User: The target is the DUF2690 domain-containing protein from unclassified Streptomyces, and the binder is a 63-residue minibinder.
Target sequence: MSSRLLRTVLPLLLAASSSLLLTSNVHAASYDGQDPTYSGCAHGAYVAKSATDRYYSSTYGKTVSVQANLWYSPTCRTVWAVVDNTVPEQYWSGMGCNVWRNSDGKRYGCSRKTGTNEMISMMLNDKDVTSYATAWSYIGNDPHEMYARTGSF
Starting binder, the first baseline: MIELTISKEGDRIVYTLRVIDDKDNTENFLLSTPLEKFSEDEHRRFLAFLERKAREVLEGKAR

Folding the sequences together gives this model.
């Protein structure tokens, strides 16, 4: 009795899974908007492209920099952006970053990692396409807005 | 959609602007200042800066 009930329920679930596979194929082929850490894609990831902008800040009296990093996951074939900013908090101002896909112009802005001077974006699928990262930083009393754009990967 | 969040984080006032267009592209901008330096003038400058960033995104000039 129970074994037959389990077997009849299983075919129904497989049929529903087939329908979900058709719709999931459209969605599951894309990691767009997913978190690099929670997806597992950050394992084995590396910085594929990097770019830095820097200038001498007369307000701070030192050279400051912003670095855009385009991370790539070979496991997932995805990319995301990370910004690193050297402006000390006492001189602070603003920052941001984006990951950009060249094929369709899709992009995500970065969000701050708690307790850090870094921001990180959600992922874009980079299979058979190319992408790049941008970053900016601003000291409120300076006229110069730092901007960095990586090469494409 | 345009979302502005202003919060106190430790000794800092933090502004986060999030802009989402009709294609679900997103852009985020963070501004931050020490609480001891916060003033009405700084607030107005931050809002003007964020308004400019939002306008650039909505006009397709983001980078």
């Amino acid at each position: 009795m129970s074994s037959r009930l389990l077997r009849t329920v299983l075919p129904l679930l497989l049929a529903a899974s087939s329908s979900l596979l058709l719709t999931s194929n459209v969605h599951a082929a894309s990691y767009d908007g997913q978190d690099p850490t929670y997806s597992g894609c950050a394992h084995g990831a590396y910085v594929a492209k990097s770019a830095t902008d820097r200038y001498y800040s007369s307000t701070y009296g030192k050279t400051v920099s912003v670095q855009a990093n385009l991370w790539y996951s070979p496991t997932c074939r995805t990319v995301w952006a990370v910004v690193d900013n050297t402006v000390p908090e006492q001189y602070w101002s603003g920052m941001g970053c984006n990951v950009w896909r060249n094929s369709d112009g899709k992009r995500y802005g970065c969000s701050r990692k708690t307790g850090t001077n870094e921001m990180i974006s959600m992922m874009l699928n980079d299979k058979d396409v190319t992408s790049y990262a941008t970053a900016w930083s601003y000291i409120g009393n300076d006229p110069h807005e730092m901007y960095a754009r990586t090469g494409s990967f | 959609m345009i979302e502005l969040t202003i919060s106190k984080e430790g000794d800092r006032i933090v502004y986060t602007l999030r802009v989402i267009d009709d294609k679900d592209n997103t852009e985020n901008f963070l501004l931050s200042t020490p609480l001891e330096k916060f003033s009405e003038d700084e607030h107005r400058r931050f809002l003007a800066f964020l308004e400019r960033k939002a306008r650039e995104v909505l006009e397709g000039k983001a980078r």
Every structure and every effect on binding discussed here is computed from models, and none has been tested in the laboratory.

User: Take N25I + E27K, both on the binder's third strand. Asn25 lies against target Lys106 and Arg107, and its side chain hydrogen-bonds to the backbone of Arg107. Glu27 packs against Arg107 and forms a salt bridge with it. Claim: this mutant is a better binder than the baseline. Agree or disagree?

Model: Disagree; it is predicted to bind far worse, so the baseline stays. The model gives neither new side chain a reliable position, so there are no new contacts to read. One plausible problem is charge: Lys27 brings a positive group towards the positive Arg107. The two substitutions can't be separated.

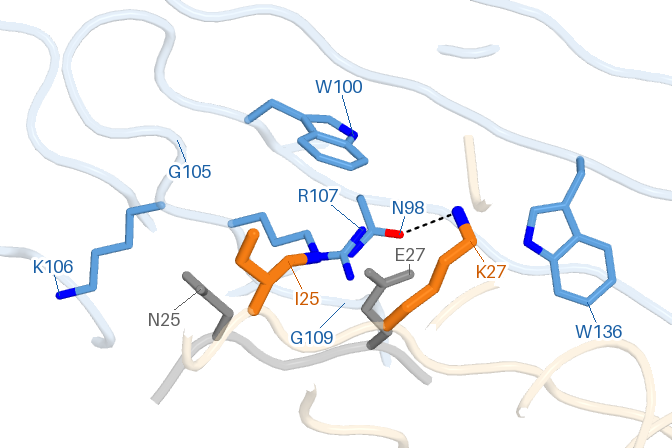
Close-up of N25I + E27K, with old side chains gray, new ones orange and target residues, including Lys106 and Arg107, blue. Throughout, dashed lines are the polar contacts of just the one model drawn; the text counts only contacts that most of the models share.

User: Next is S32M + P34V + F49W. Ser32, on strand 3, packs on target Trp92 and pairs backbone to backbone with Ser93. Pro34 has no steady contact. Phe49, on the helix, rests on Trp136 and Tyr138. Is it correct to say that this mutant outperforms the baseline?

Model: Incorrect; it is predicted to underperform, and the baseline stays. Trp49 keeps both aromatic neighbors and Val34 still touches nothing steadily, but Met32 makes only light contact and loses the pairing with Ser93. Elsewhere, the binder's Glu9 loses its salt bridge with Arg112, and Asn28 loses its hydrogen bonds to Ser111 and the Cys110 backbone. These losses probably outweigh new hydrogen bonds from Glu42 and Arg63.

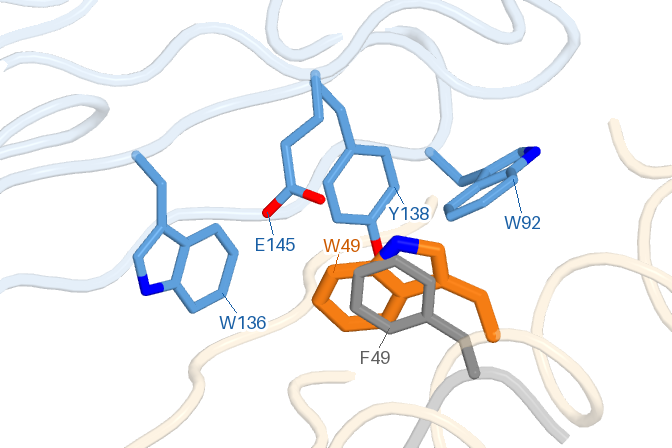
Close-up of F49W beside target Trp92, Trp136, Tyr138 and Glu145.

User: What about D24E + L30H + R63V? Asp24's backbone hydrogen-bonds to target Lys106. Leu30 pairs through its backbone with Met95 and packs on Arg112 and Met119. Arg63, at the binder's end, packs on Tyr147. Should this combination be avoided?

Model: Yes, predicted binding drops, and the baseline stands. Glu24 keeps the backbone bond, and His30 keeps Met95 and Met119 but leaves Arg112. Val63 just grazes Trp100 and Tyr147, perhaps because it lacks arginine's length. The share of each substitution is unknown.

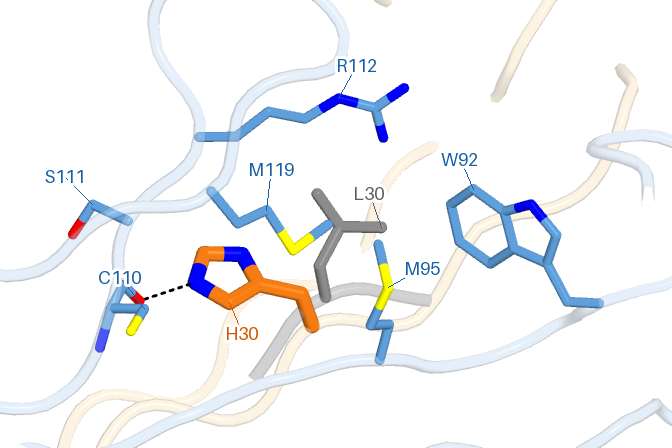
Close-up of L30H near target Met95, Arg112 and Met119.

User: Now E27Y + N28R + S32V, all on strand 3. Glu27 has its salt bridge with target Arg107. Asn28 packs on Gly109 and Cys110, and its side chain hydrogen-bonds to Ser111 and the Cys110 backbone. Ser32 sits on Trp92 and pairs with Ser93. Claim: the mutant binds better than the baseline. Agree or disagree?

Model: Disagree; the models expect far worse binding, and nothing is carried forward. Tyr27 still packs on and hydrogen-bonds to Arg107, but without a salt bridge. Arg28 keeps Ser111 yet loses Gly109 and the bond to the Cys110 backbone. Val32 keeps its pairing but trades Trp92 for Thr116. Arginine's size and positive charge may suit position 28 poorly.

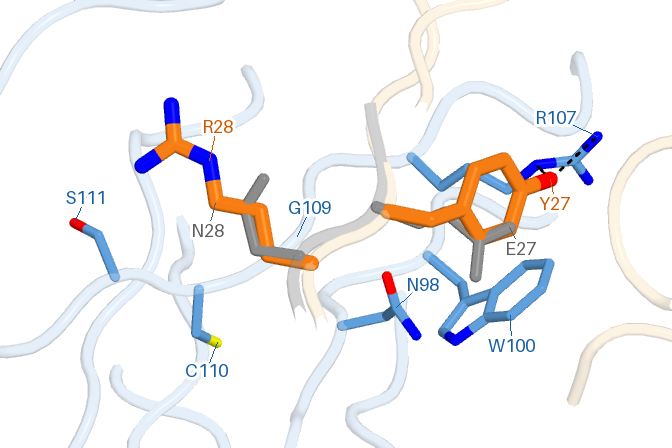
Close-up of E27Y + N28R near target Arg107, Gly109, Cys110 and Ser111.

User: The same stretch changes again in E27H + N28D + L30A, with the same starting contacts: Glu27 on target Arg107, Asn28 on Gly109, Cys110 and Ser111, and Leu30 on Met95, Arg112 and Met119. Is it correct to say that this mutant outperforms the baseline?

Model: Correct; it is predicted to bind better and becomes the new baseline. His27 gives up the salt bridge but hydrogen-bonds to Asn98 and Arg107 and also packs on Trp100. Asp28 loses Ser111 and keeps its other contacts, while Ala30 keeps all of Leu30's. Elsewhere, the binder's Arg18 now hydrogen-bonds to Ser111. Histidine's aromatic ring against Trp100 may help, though the three substitutions came together.

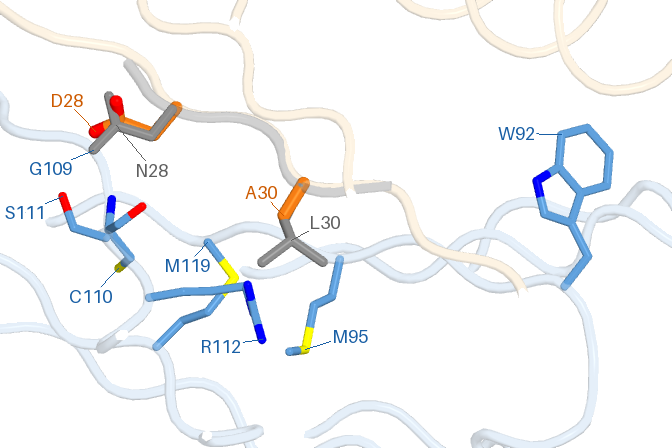
Close-up of N28D + L30A near target Met95, Gly109, Cys110 and Met119.

User: Consider N25E + F46M. Asn25 still packs on target Lys106 and Arg107 and bonds to the Arg107 backbone, while Phe46, on the helix, packs on Trp92. Should this pair be avoided?

Model: Yes, predicted binding drops sharply, and the baseline is unchanged. Glu25 has only slight contact with Arg107, and Met46 has no steady contact. Backbone hydrogen bonds from the binder's Lys23 and Asp24 to Lys106, and from Thr26 to Asn98, disappear as well. Glutamate's charge is opposite to arginine's, but its longer side chain apparently doesn't replace asparagine's fit.

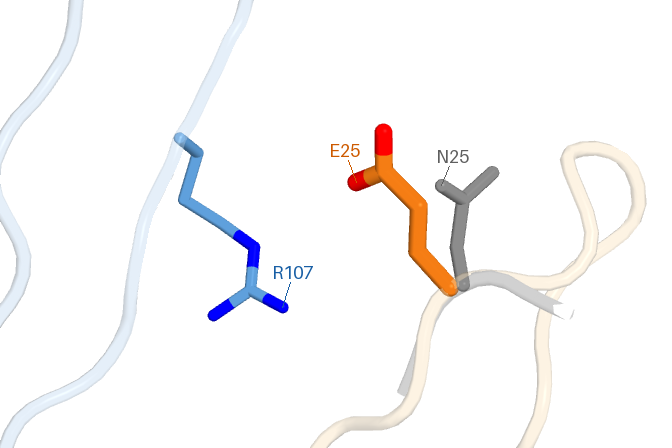
Close-up of N25E near target Arg107, with the old binder laid onto the new pose.

User: In F49I + R63Y, Phe49 starts on target Trp136 and Tyr138, and Arg63 on Tyr147. Claim: the mutant is a better binder than the baseline. Agree or disagree?

Model: Disagree; it is predicted to be far worse, so the baseline holds. Ile49 keeps both neighbors and adds Trp92, whereas Tyr63 loses Tyr147 and gains a backbone hydrogen bond to Thr134. Isoleucine has no aromatic ring to set against Trp136 and Tyr138, which may matter, but the contacts alone don't account for so large a fall.

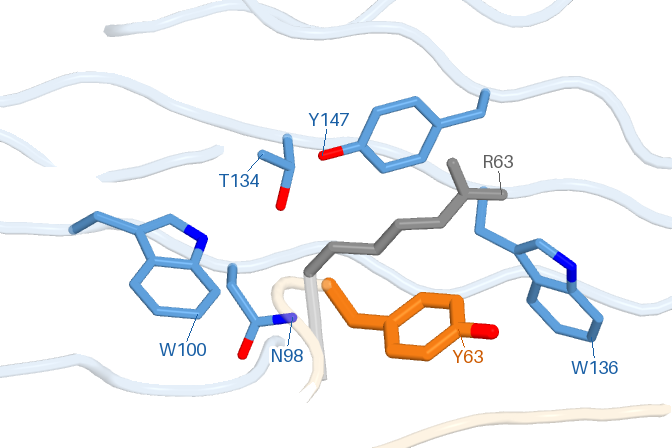
Close-up of R63Y near target Thr134, Trp136 and Tyr147.

User: V14L + K23Y + F46H touches three regions. Val14, on strand 2, barely meets target Arg112. Lys23's backbone hydrogen-bonds to Lys106, and Phe46 packs on Trp92. Is it correct to say that the mutant outperforms the baseline?

Model: Incorrect; predicted binding is far weaker, and the baseline remains. Leu14 does pack more fully on Arg112, and the binder's Arg45 gains a hydrogen bond to Asn141. But Tyr23 loses the backbone bond and His46 touches nothing steadily. Those two losses are the likeliest cause, though neither is isolated.

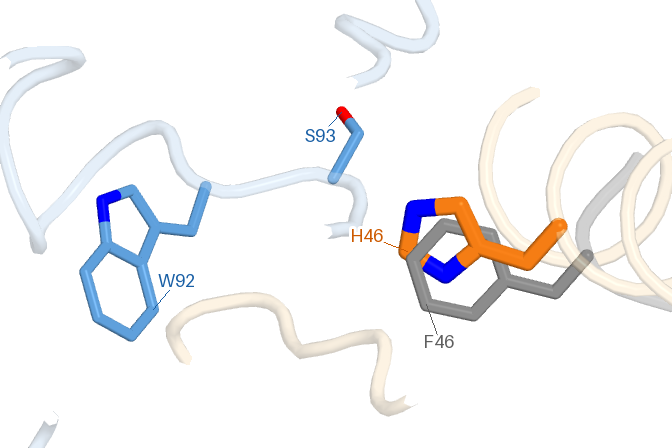
Close-up of F46H near target Trp92 and Ser93.

User: I20T + D24G + A30G mostly trims side chains. Ile20 has no steady contact, and Asp24's backbone bonds to target Lys106. Ala30 pairs with Met95 and packs on Arg112 and Met119. Should it be avoided?

Model: Not necessarily; it is predicted to be about neutral, and the baseline is kept. Thr20 remains without contact, and Gly24 only skims Lys106, Arg107 and Tyr108. Gly30 keeps the Met95 pairing but loses the packing. The binder's Arg63 gains a salt bridge with Glu145 and a backbone hydrogen bond to Thr134, which may offset the losses.

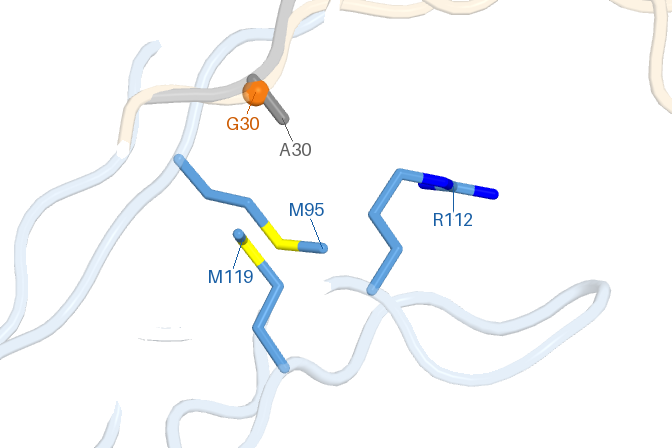
Close-up of A30G near target Met95, Arg112 and Met119.

User: Next, R12N + R45P + R63A. Arg12, on strand 2, packs on target Glu89 and its side chain bonds to that residue's backbone. Arg45, on the helix, has no steady contact, and Arg63 packs on Tyr147. Claim: the mutant binds better than the baseline. Agree or disagree?

Model: Disagree; the prediction is far worse, and the baseline stays. Yet Asn12 still hydrogen-bonds to Glu89, Pro45 packs on Trp92 and Ala63 remains on Tyr147, so the contacts don't explain the fall. Proline often disrupts helices, so Pro45 is one suspect.

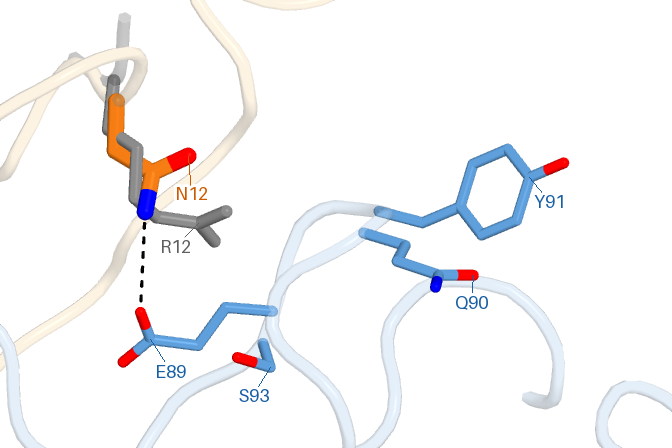
Close-up of R12N near target Glu89, Gln90 and Tyr91.

User: H27E + S32T returns position 27 to glutamate. His27 hydrogen-bonds to target Asn98 and Arg107 and packs on Trp100, while Ser32 pairs with Ser93. Is it correct to say that this mutant outperforms the baseline?

Model: Incorrect; it is predicted to underperform, and the baseline survives. Glu27 regains the salt bridge with Arg107 and keeps Asn98 but loses Trp100. Thr32 lightly touches Trp92, Ser93 and Asn117 without the backbone pairing. The regained salt bridge apparently doesn't make up for these losses.

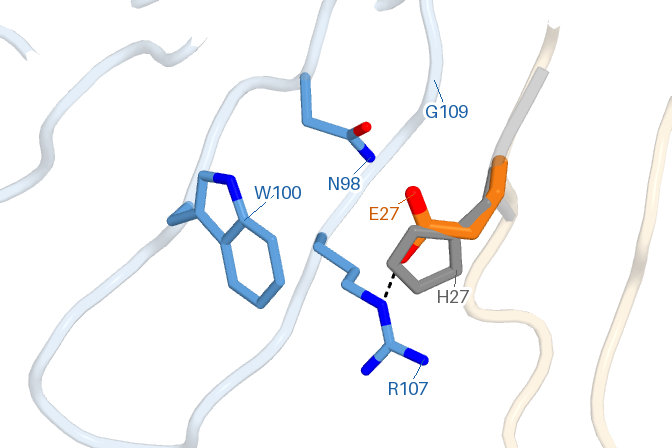
Close-up of H27E near target Asn98, Trp100 and Arg107.

User: In F29L + K37F, Phe29 packs on target Trp136, and Lys37's side chain hydrogen-bonds to the Gln90 backbone. Should these be avoided?

Model: Not necessarily; predicted binding is about equal, and the baseline is retained. Leu29 still packs on Trp136, and Phe37 swaps the hydrogen bond for packing on Gln90. Position 29 may simply need a greasy side chain, which both residues supply.

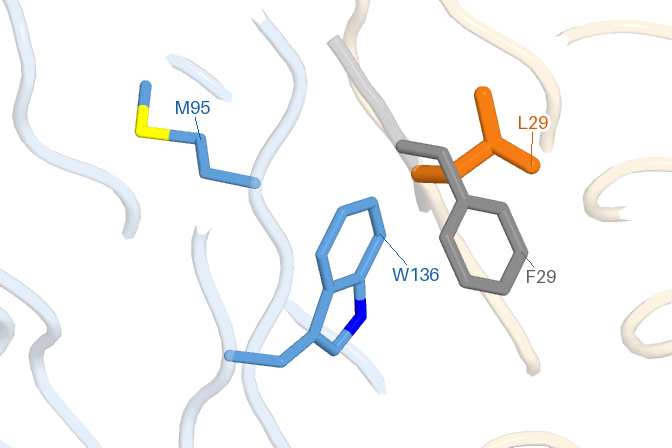
Close-up of F29L near target Met95 and Trp136, with the old binder laid onto the new pose.

User: R12H + K37R + A62I comes next. Arg12 sits on target Glu89, Lys37 bonds to the Gln90 backbone, and Ala62 only brushes Trp100. Claim: the mutant is a better binder than the baseline. Agree or disagree?

Model: Disagree; it is predicted to bind far worse, leaving the baseline in place. His12 and Arg37 keep the old contacts, Arg37 adds Tyr91, and Ile62 packs on Trp100 and Arg107. On paper the interface looks no poorer, so the contacts leave this result unexplained.

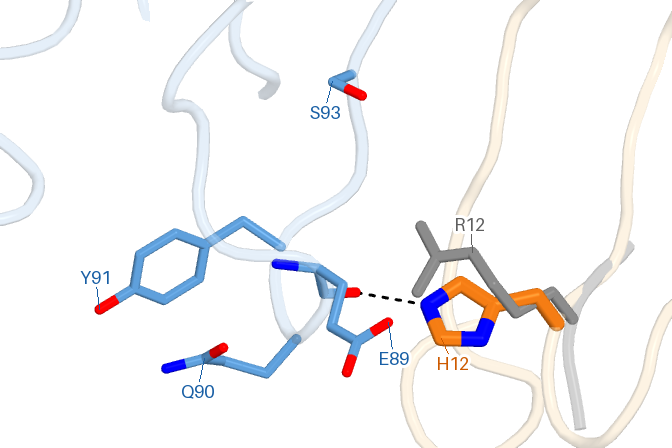
Close-up of R12H near target Glu89, Gln90 and Tyr91.

User: T16D + I20T changes two strand 2 residues, neither with a steady target contact. Is it correct to say that the mutant outperforms the baseline?

Model: Correct; it is predicted to bind better and becomes the new baseline. Asp16 forms a salt bridge with target Arg112, while Thr20 still touches nothing. Phe46 shifts from Trp92 to Ser93, where Leu31 now packs too. The attraction between Asp16 and Arg112 is the likeliest reason.

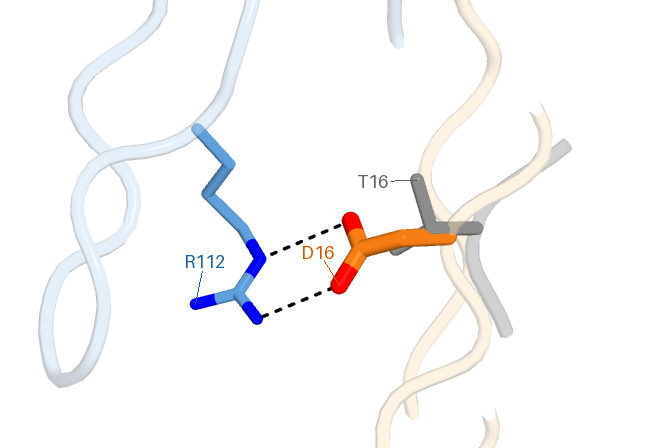
Close-up of T16D near target Arg112.

User: For I13V + D24G + E42I, Ile13 and Glu42 have no steady contact, and Asp24's backbone bonds to target Lys106. Should it be avoided?

Model: Not necessarily; it is predicted to be neutral, so the baseline stays. Gly24 keeps its backbone bond, and Ile42 packs on Trp92, joined there by Thr33 and Phe46. Meanwhile, Ser32 leaves Trp92, and Leu31 and Phe46 leave Ser93. The gains and losses may roughly cancel.

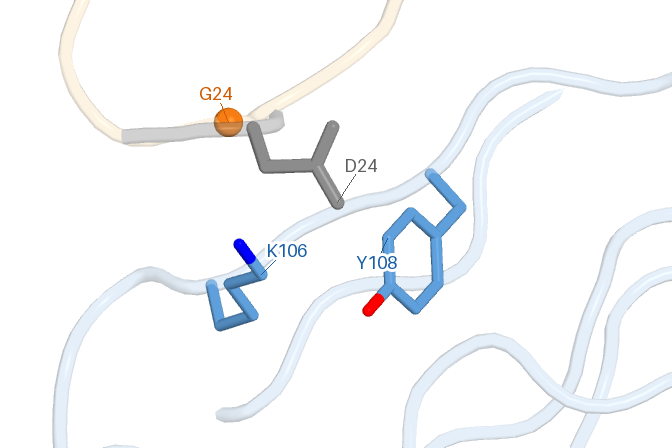
Close-up of D24G near target Lys106 and Tyr108.

User: V14I + D16N + A62E revisits the new aspartate. Val14 packs on target Arg112, Asp16 forms a salt bridge with it, and Ala62 grazes Trp100. Claim: the mutant binds better than the baseline. Agree or disagree?

Model: Disagree; predicted binding is worse, and the baseline stands. Ile14 keeps its contact, but Asn16 has none, as expected once the negative charge is gone. Glu62 packs on Trp100 and gains a salt bridge with Arg107, while the binder's Asp21 loses its own to that same arginine.

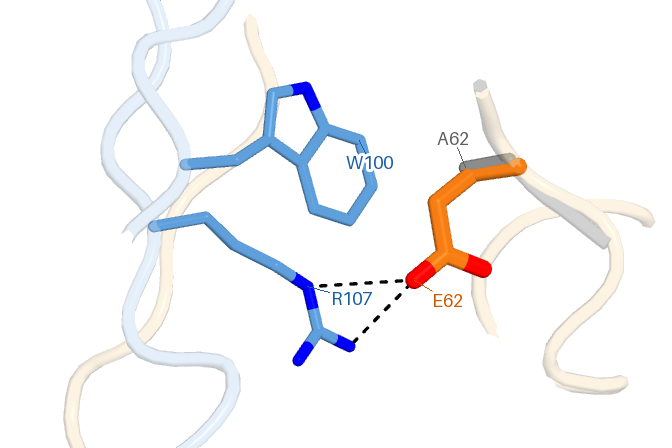
Close-up of A62E near target Trp100 and Arg107.

User: K8P + E42I changes two residues without steady contacts, Lys8 on strand 1 and Glu42 on the helix. Is it correct to say that the mutant outperforms the baseline?

Model: Incorrect; predicted performance is on par, and the baseline remains. Pro8 still touches nothing. Ile42 packs on target Trp92, as do Thr33 and Phe46, but contacts with Ser93 are lost again. More greasy contact with Trp92 seems to bring no net gain here.

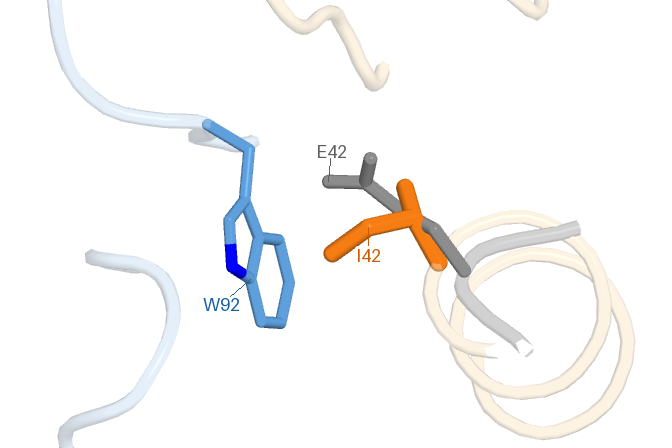
Close-up of E42I near target Trp92.

User: Last is S32T + F46K. Ser32 packs on target Trp92 and pairs with Ser93, and Phe46 packs on Ser93. Should it be avoided?

Model: No, it is predicted to boost binding, and it becomes the new baseline. Thr32 keeps Ser32's contacts, and its side chain adds a hydrogen bond to the Trp92 backbone, a plausible source of the gain. Lys46 touches Ser93 and Tyr138 only lightly. Nearby, Leu31 reaches Tyr138 and Phe49 reaches Glu145.

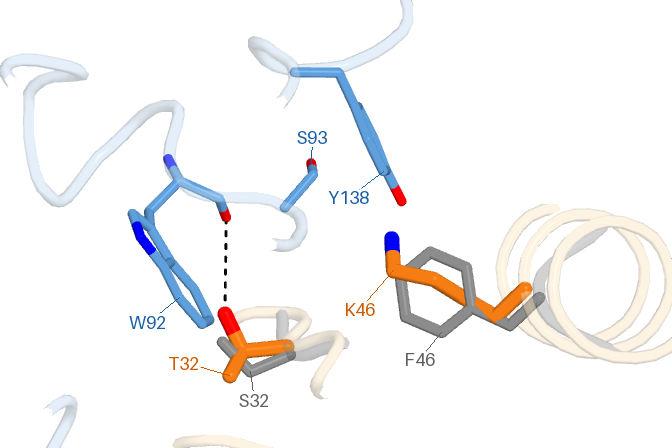
Close-up of S32T + F46K near target Trp92, Ser93 and Tyr138.

User: Which design is best overall?

Model: This last one, which is predicted to bind far better than the starting design. It carries T16D, I20T, E27H, N28D, L30A, S32T and F46K.
Final binder: MIELTISKEGDRIVYDLRVTDDKDNTHDFALTTPLEKFSEDEHRRKLAFLERKAREVLEGKAR

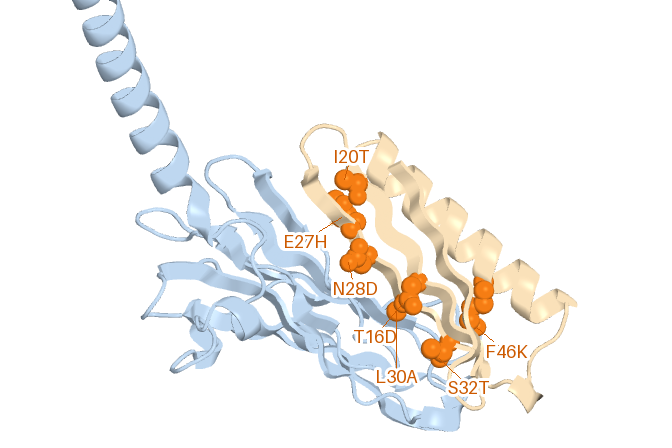
The whole final complex, target pale blue and binder pale orange, with side chains that differ from the start as orange spheres.

User: So what does this target want from a binder?

Model: The predictions favor a third strand that pairs with the target's backbone, through Thr26 to Arg107 and Gly109, residue 30 to Met95 and residue 32 to Ser93. Along it, position 25 favors asparagine; isoleucine and glutamate both appear only in much weaker mutants. Position 27 favors histidine, which meets Asn98, Trp100 and Arg107. Position 28 favors a compact polar or acidic residue over arginine. Position 30 accepts alanine, and perhaps glycine. Threonine at 32 does well with F46K but not with H27E, so its value depends on its surroundings.

The target's arginines call for acids: Asp16 and Glu9 pair with Arg112, and Asp21 with Arg107. Losing the charge at 16 coincides with weaker predicted binding. On the helix, Phe49 covers Trp136 and Tyr138, while Arg52 and Lys53 pair with Glu145; Glu9, Asp21, Arg52 and Lys53 were never varied. Arg12 and Arg63 are best left alone, since every mutant that changes either is predicted to be worse, though always alongside other substitutions.

Position 46 stays unsettled: lysine appears in a gain, methionine and histidine in large losses. Positions 8, 20, 24 and 42 look tolerant. The main things to avoid are positive charge at 27 or 28, and changes that cost the strand its backbone hydrogen bonds.